The target is an SMI1/KNR4 family protein.

Target sequence: MTDLIRAWERIEAWLREHQCTSALSSLHPPASEEAVQSLQDALAYPLHPDLLQWLSIHGGAPLYRAPVWPGGHVPYDVDVLAGGPEYMEEMLEEFSEQRAEDPEHWAQDPWADPLWLPVAGTNTGESLLVDHRPGDTYGSVIEVDYEGNEVTAVRWRSLGEMVRLMAESLESGLPMPYSNQYVRVPRLDEGPPRSLDWKLEKVENQG

Starting binder sequence: MKKKKYFFVVEFENGEKRIYPFNPLDYLSLYLYALMIKYLEKEGKNFSAYVIIKDEDGNEKKIFILKK

A model of the two together, with the target as the first chain:
């Protein structure tokens, strides 16, 4: 229950020790009970417990600020998340004619599930999602890339696992798991203030 | 059926554009672009958001989602 929270405390201690304070200052305070309830009310399914733990620490961050999540992802602002579903429905209506005009074209590219909740994003079009489908994949962290490369890839079994692996990697200096072919290696850029970057490296380059 | 290409565009007042692929049948695509618009509004940015539809002959149609 508190595993994600304690792992995040380790990450924050590490960031402060290494002069990486800009990312910490950009994170919002804990989400209010009202903000979490608004997000919950906007969804047709209960929020995953790991997300509740995360939101109890921070209510996300402003867009494109110095992120600490792997791959340059910024965790989404809780109020933005709460407003997303209604605005998405408005966009669906706006494009209803186009959707009806060419249904076979769009049926060729279904790669998303309504129970996948976006939870973080980058300034280059990637996003992290939490899978809310009941069953074996529940809680999985999925990464999508809109720029024509990979459509979806399961990265971690849960958000809690992602955060734990981040903390272990920072403290040891060793890479964190990412995919069969790549790992994420923590690197500090020059400051001030310093920033943390999770560099993508091939597994083969490790001896 | 003829294949059309759809692009989601955010254009800022300084002329900068961010262009993304768009699929109106894909809930995630619509959701992420909706989140991006809400984010930019919350941060007080001045921008327009629209979709460009290109057909096989190169003709373009623009559908505004938000004008600044």

All structures and effects on binding described here come from computation, not from experiment.

Problem: True or false: with Y20F and I65F, the binder is predicted to bind less well than the starting design.

Solution: False; predicted binding improves, and this mutant becomes the running best. On the binder's fourth strand, F65 keeps the target's M91 and F95, trading Y87 for E94. On the second strand, F20 only grazes the target's E147, much as tyrosine grazed Y64 and G125. A larger ring may suit the hydrophobic M91 and F95, but neither replacement is tested alone.

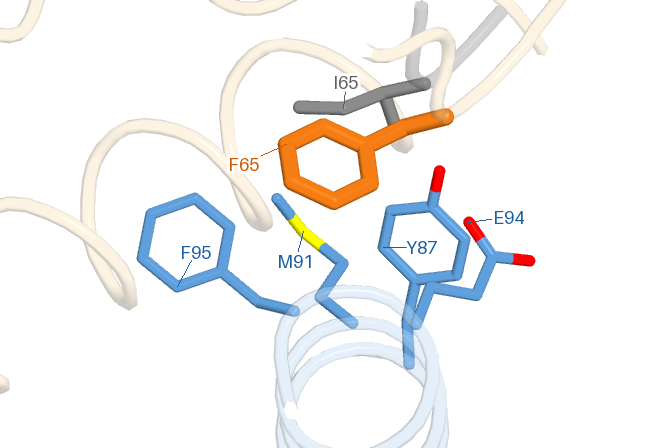
I65F beside the target's Y87, M91, E94 and F95, with the old side chain gray, the new one orange and target residues blue. Throughout, dashed lines are the polar contacts of just the one model drawn; the description keeps to bonds found in a majority of the models.

Problem: Does L35V strengthen predicted binding to the target?

Solution: No, it gets weaker, so leucine stays. In the binder's helix, L35 rests against the target's Y76, V80 and P118. The shorter valine keeps the first two but loses P118, which suggests that this hydrophobic spot needs leucine's reach.

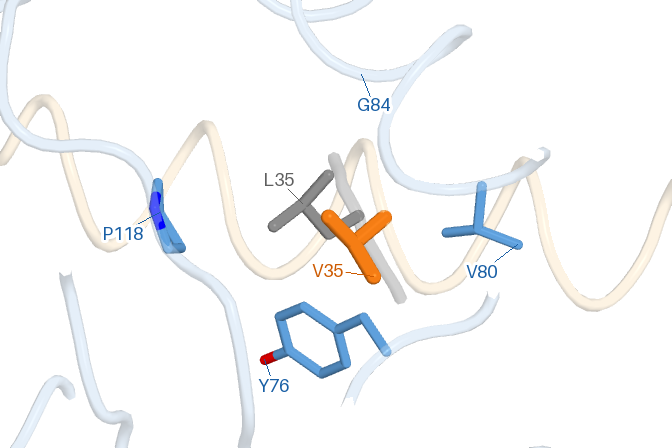
L35V with the target's Y76, V80, G84 and P118.

Problem: In your view, do L30F and A34I together make the modelled binder stick better?

Solution: No, they worsen predicted binding and are dropped. Both helix positions touch more of the target: F30 adds F95 and R99 to M88, L92 and M91, while I34 adds G84, M88 and M91 to Y87. Elsewhere, the binder's L32 loses the target's P118. The extra bulk may disturb how the helix sits, though neither replacement can be blamed individually.

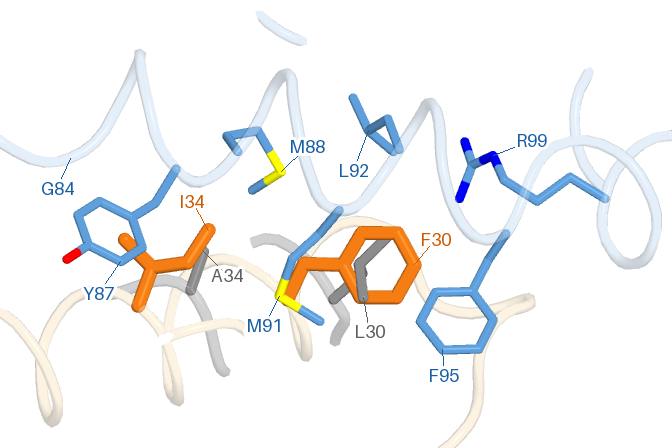
L30F and A34I among the target's G84, Y87, M88, M91, L92, F95 and R99.

Problem: Is M36R expected to favour binding or disfavour it?

Solution: Neither, it seems, and the running best is unchanged. The binder's helix residue M36 only brushes the target's Y64, and arginine finds no lasting partner. With so little contact either way, the position probably contributes little.

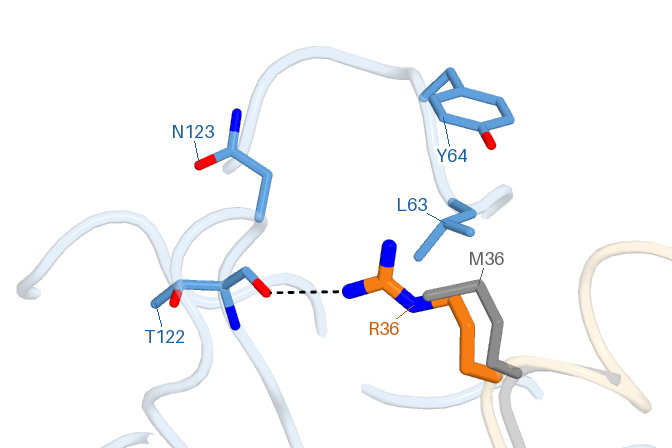
M36R near the target's L63, Y64, T122 and N123.

Problem: After Y31N, does predicted binding go down?

Solution: Yes, sharply, so tyrosine is kept. Y31 of the binder's helix lies against the target's G84, M88 and P118, and with asparagine the model cannot place the binder reliably. A small polar amide probably cannot cover this nonpolar surface as a broad ring does.

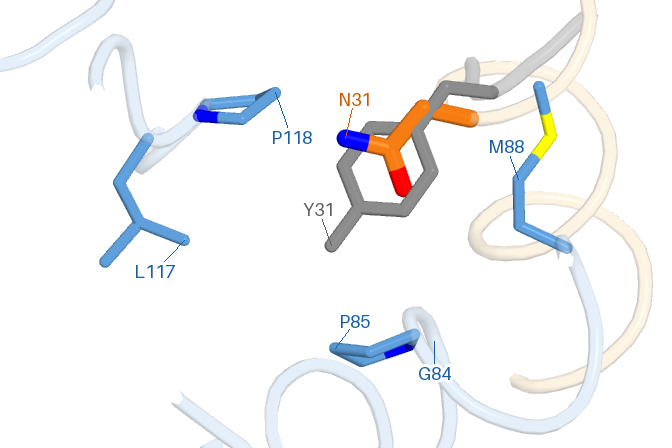
Y31N laid onto the earlier design's pose, with the target's G84, P85, M88, L117 and P118.

Problem: True or false: with L28I, the binder is predicted to bind less well than the running best.

Solution: False; it is expected to bind about as well, and the running best stands. This helix leucine touches the target's L129 and V144, whereas isoleucine keeps only L129. The site seems to tolerate a different shape when size and hydrophobicity are preserved.

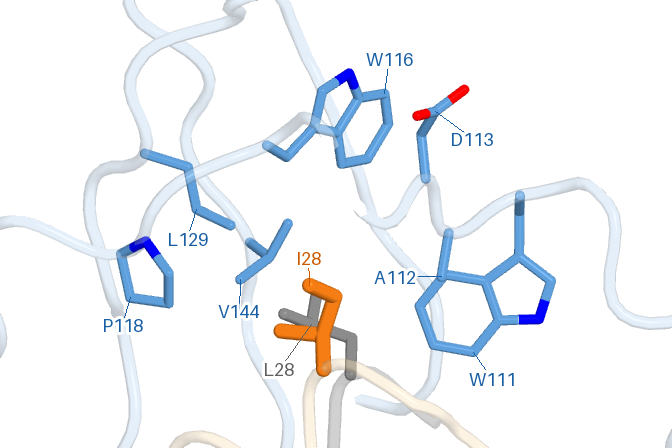
L28I with the target's W111, W116, P118, L129 and V144.

Problem: Does Y27F strengthen predicted binding?

Solution: No, it weakens, and the mutant is set aside. Early in the binder's helix, Y27 contacts the target's L92, W106 and D109, with a backbone hydrogen bond to D109. Phenylalanine loses these and only skims M88 and A112. Chemically, just the hydroxyl is removed, but the ring appears to settle into a less useful place.

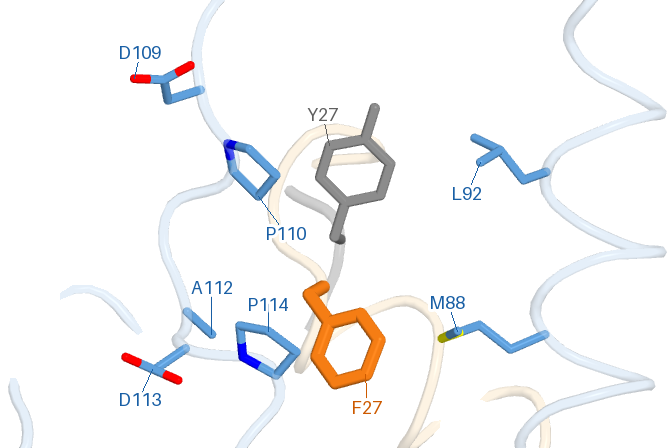
Y27F with the target's M88, L92, D109 and A112.

Problem: Would you expect K38L to make the binder stick better?

Solution: No, predicted binding is far worse, so lysine remains. K38 in the binder's helix lies along the target's G83 and Y87, and the leucine mutant has no dependable bound arrangement. Lysine's flexibility or its charge may suit this acidic target, but it forms no salt bridge here, and its contacts do not explain so large a loss.

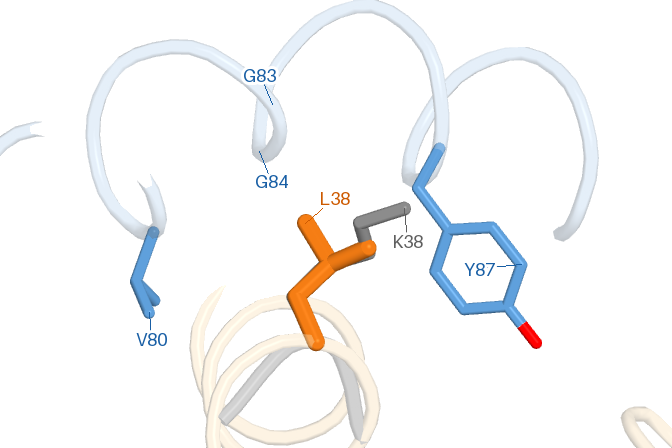
K38L laid onto the earlier design's pose, with the target's V80, G83, G84 and Y87.

Problem: Do Y27W and I37M together favour or disfavour predicted binding?

Solution: They disfavour it, and neither is kept. In the binder's helix, W27 meets the target's M88 and A112 instead of L92, W106 and D109. M37 loses isoleucine's contact with the target's Y87, and the binder shifts position. Either the bulky ring or the lost contact could be responsible.

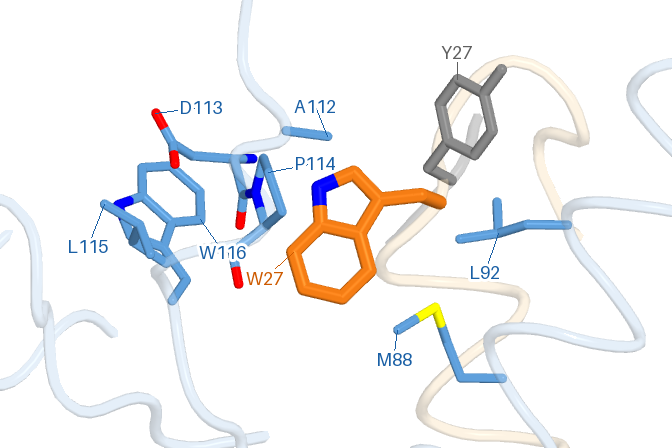
Y27W with the target's M88, L92, A112 and P114.

Problem: After Y27M, does predicted binding go down?

Solution: No, it stays roughly level, and the running best keeps tyrosine. The binder's M27 gives up the target's W106 and D109, but retains L92 and adds A112. Neither a hydroxyl nor a ring therefore seems essential. Reaching L92 may matter more, since tyrosine and methionine do so while phenylalanine and tryptophan do not.

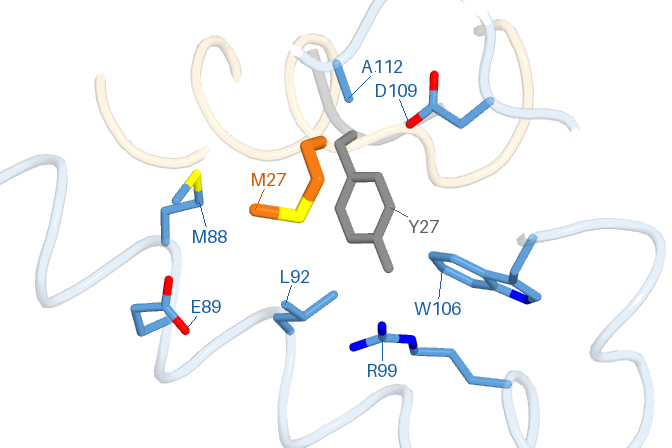
Y27M with the target's M88, L92, W106, D109 and A112.

Problem: True or false: with L40R, the binder is predicted to bind less well than the running best.

Solution: True, by a wide margin, so leucine stays. L40 in the binder's helix makes only light contact with the target's L63, yet arginine leaves the model without a convincing complex. That contact hardly explains the loss. A long, charged side chain may be hard to accommodate here, even against an acidic target.

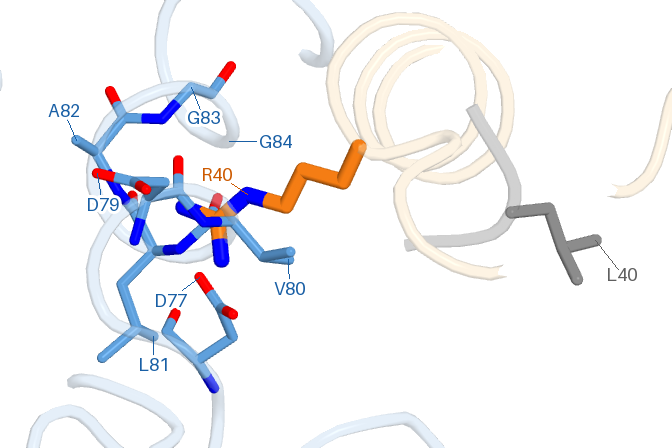
L40R laid onto the earlier design's pose, with the target's D77, D79, V80 and L81.

Problem: Do Y27F, M36H and F65I together strengthen predicted binding?

Solution: No, it gets weaker, and all three are discarded. The binder's H36 gains contact with the target's L63 and Y64, including a hydrogen bond to Y64. However, F27 again trades the target's L92, W106 and D109 for M88 and A112, while I65 keeps M91 and F95 but loses E94. Y27F is unfavourable alone and could account for the result, leaving the other two effects unresolved.

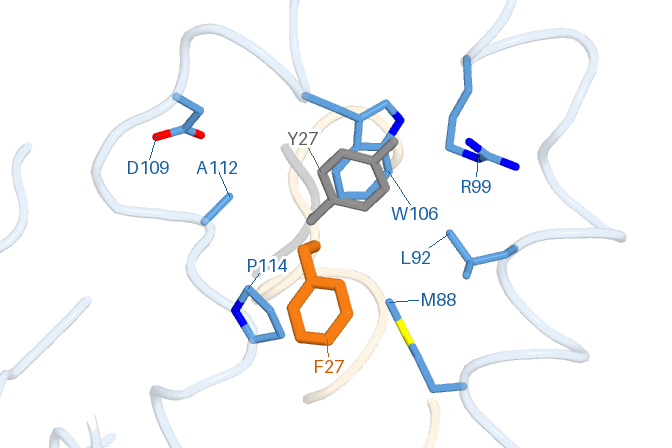
Y27F with the target's M88, L92, W106, D109 and A112.

Problem: In your view, do K4Y, N23D and E43D make the modelled binder stick better?

Solution: Yes, predicted binding improves, and this mutant becomes the running best. In a binder loop, Y4 swaps lysine's salt bridge with the target's E101 for a hydrogen bond and also rests on Q98. In another loop, D23 leaves the target's Y146 to touch W111 and hydrogen bond with H105, a plausible partner for a carboxylate. In the helix, D43 touches the target's Y64, giving up P62, L63 and a hydrogen bond to the L63 backbone. This comparison alone cannot divide the credit.

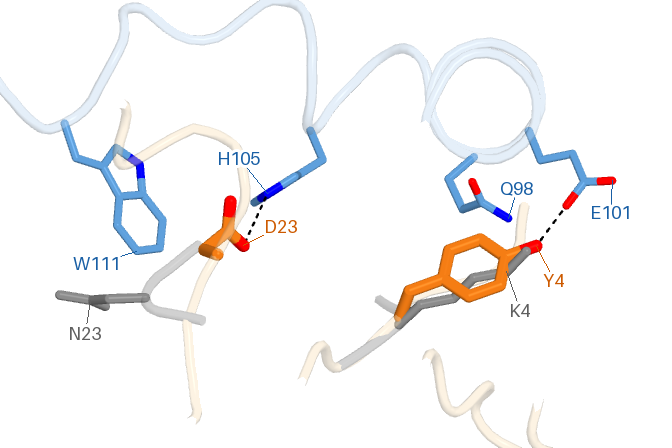
N23D and K4Y with the target's Q98, E101, H105 and W111, the old binder laid onto the new pose.

Problem: Does the reversal Y4K favour or disfavour predicted binding?

Solution: It disfavours it, so Y4 is carried forward. The binder's lysine restores the salt bridge with the target's E101 but loses Q98, and the binder's D23 and L25 lose the target's W111. This isolates a benefit from tyrosine, perhaps because packing plus a hydrogen bond is worth more here than a charge pair.

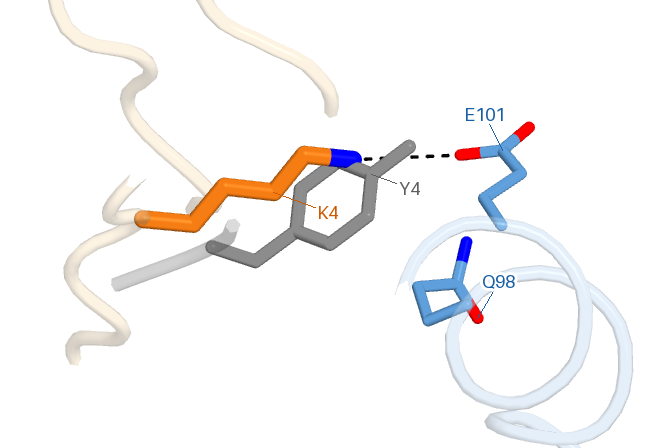
Y4K with the target's Q98 and E101.

Problem: After D23N, A34R and V51E, does predicted binding go down?

Solution: Yes, steeply; no trustworthy complex emerges, and the running best is retained. Beforehand, the binder's D23 engages the target's H105 and W111, helix residue A34 touches Y87 and M88, and strand residue V51 touches F95. Putting charges on two hydrophobic contacts is a likely cause, especially as earlier designs dock with N23, but the effects are not separated.

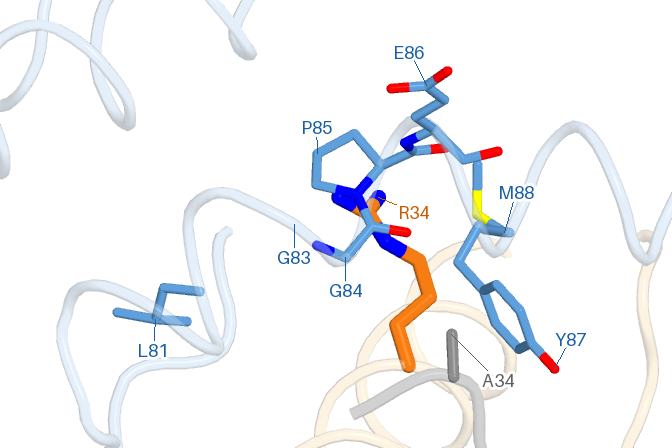
A34R laid onto the earlier design's pose, with the target's G84, P85, Y87 and M88.

Problem: True or false: with Y39Q, the binder is predicted to bind less well than the running best.

Solution: False; it is expected to bind better and becomes the running best. In the binder's helix, glutamine gives up the target's P62 and L63 and a hydrogen bond to the A61 backbone. It keeps Y76, D77, V80 and the hydrogen bond to the D77 backbone, and adds one to the D77 side chain. A slim amide seems to match this partly polar site better than a ring.

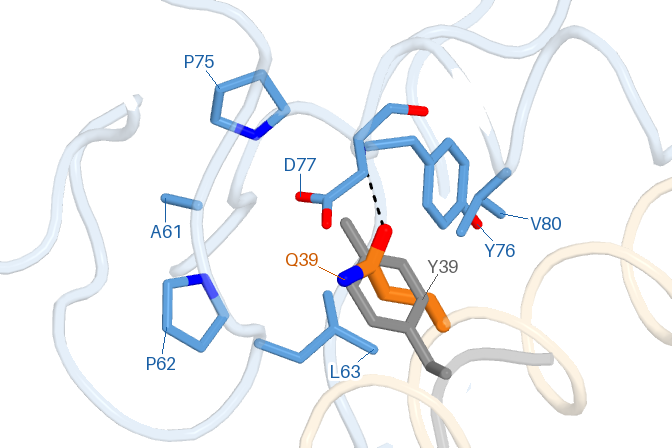
Y39Q with the target's A61, P62, L63, Y76, D77 and V80.

The best design overall carries K4Y, Y20F, N23D, Y39Q, E43D and I65F. It is predicted to bind far better than the starting design, with a confidently modelled interface.

Final binder sequence: MKKYKYFFVVEFENGEKRIFPFDPLDYLSLYLYALMIKQLEKDGKNFSAYVIIKDEDGNEKKIFFLKK

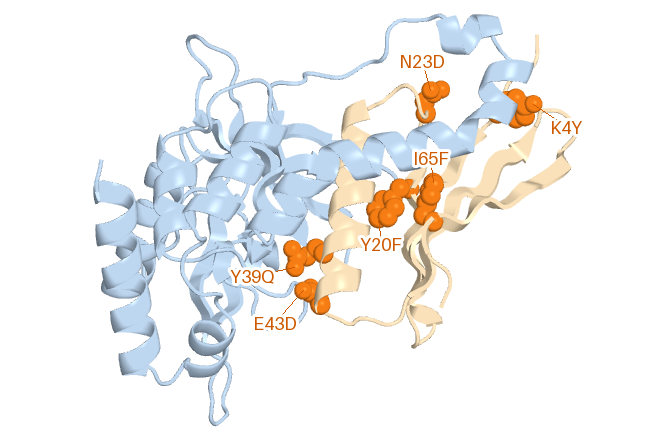
The whole final complex, with the target pale blue, the binder pale orange and side chains that differ from the start as orange spheres.

The predictions favour a binder helix with a closely fitted hydrophobic face. It needs a broad ring at Y31, against the target's G84, M88 and P118, and leucine's length at L35 to reach P118. Binder position 28 accepts leucine or isoleucine against the target's L129, and position 27 accepts tyrosine or methionine against L92. The binder's L30, A34, K38 and L40 are best kept, while position 36 appears tolerant. From the strands, the binder's V51, I63 and F65 cover the target's F95, though their separate contributions are unknown.

Around this core, the predictions favour well-placed hydrogen bonds: binder Q39 to the target's D77, and binder Y4 to E101. The binder's D23 also bonds to the target's H105, and its K42 pairs with D77 and D79, but neither is tested alone. The models argue against shrinking binder residues 31 or 35, placing phenylalanine at 27, leucine at 38 or arginine at 40, enlarging 30 and 34 together, and probably against charges at 34 and 51. More contacts do not by themselves bring better predicted binding.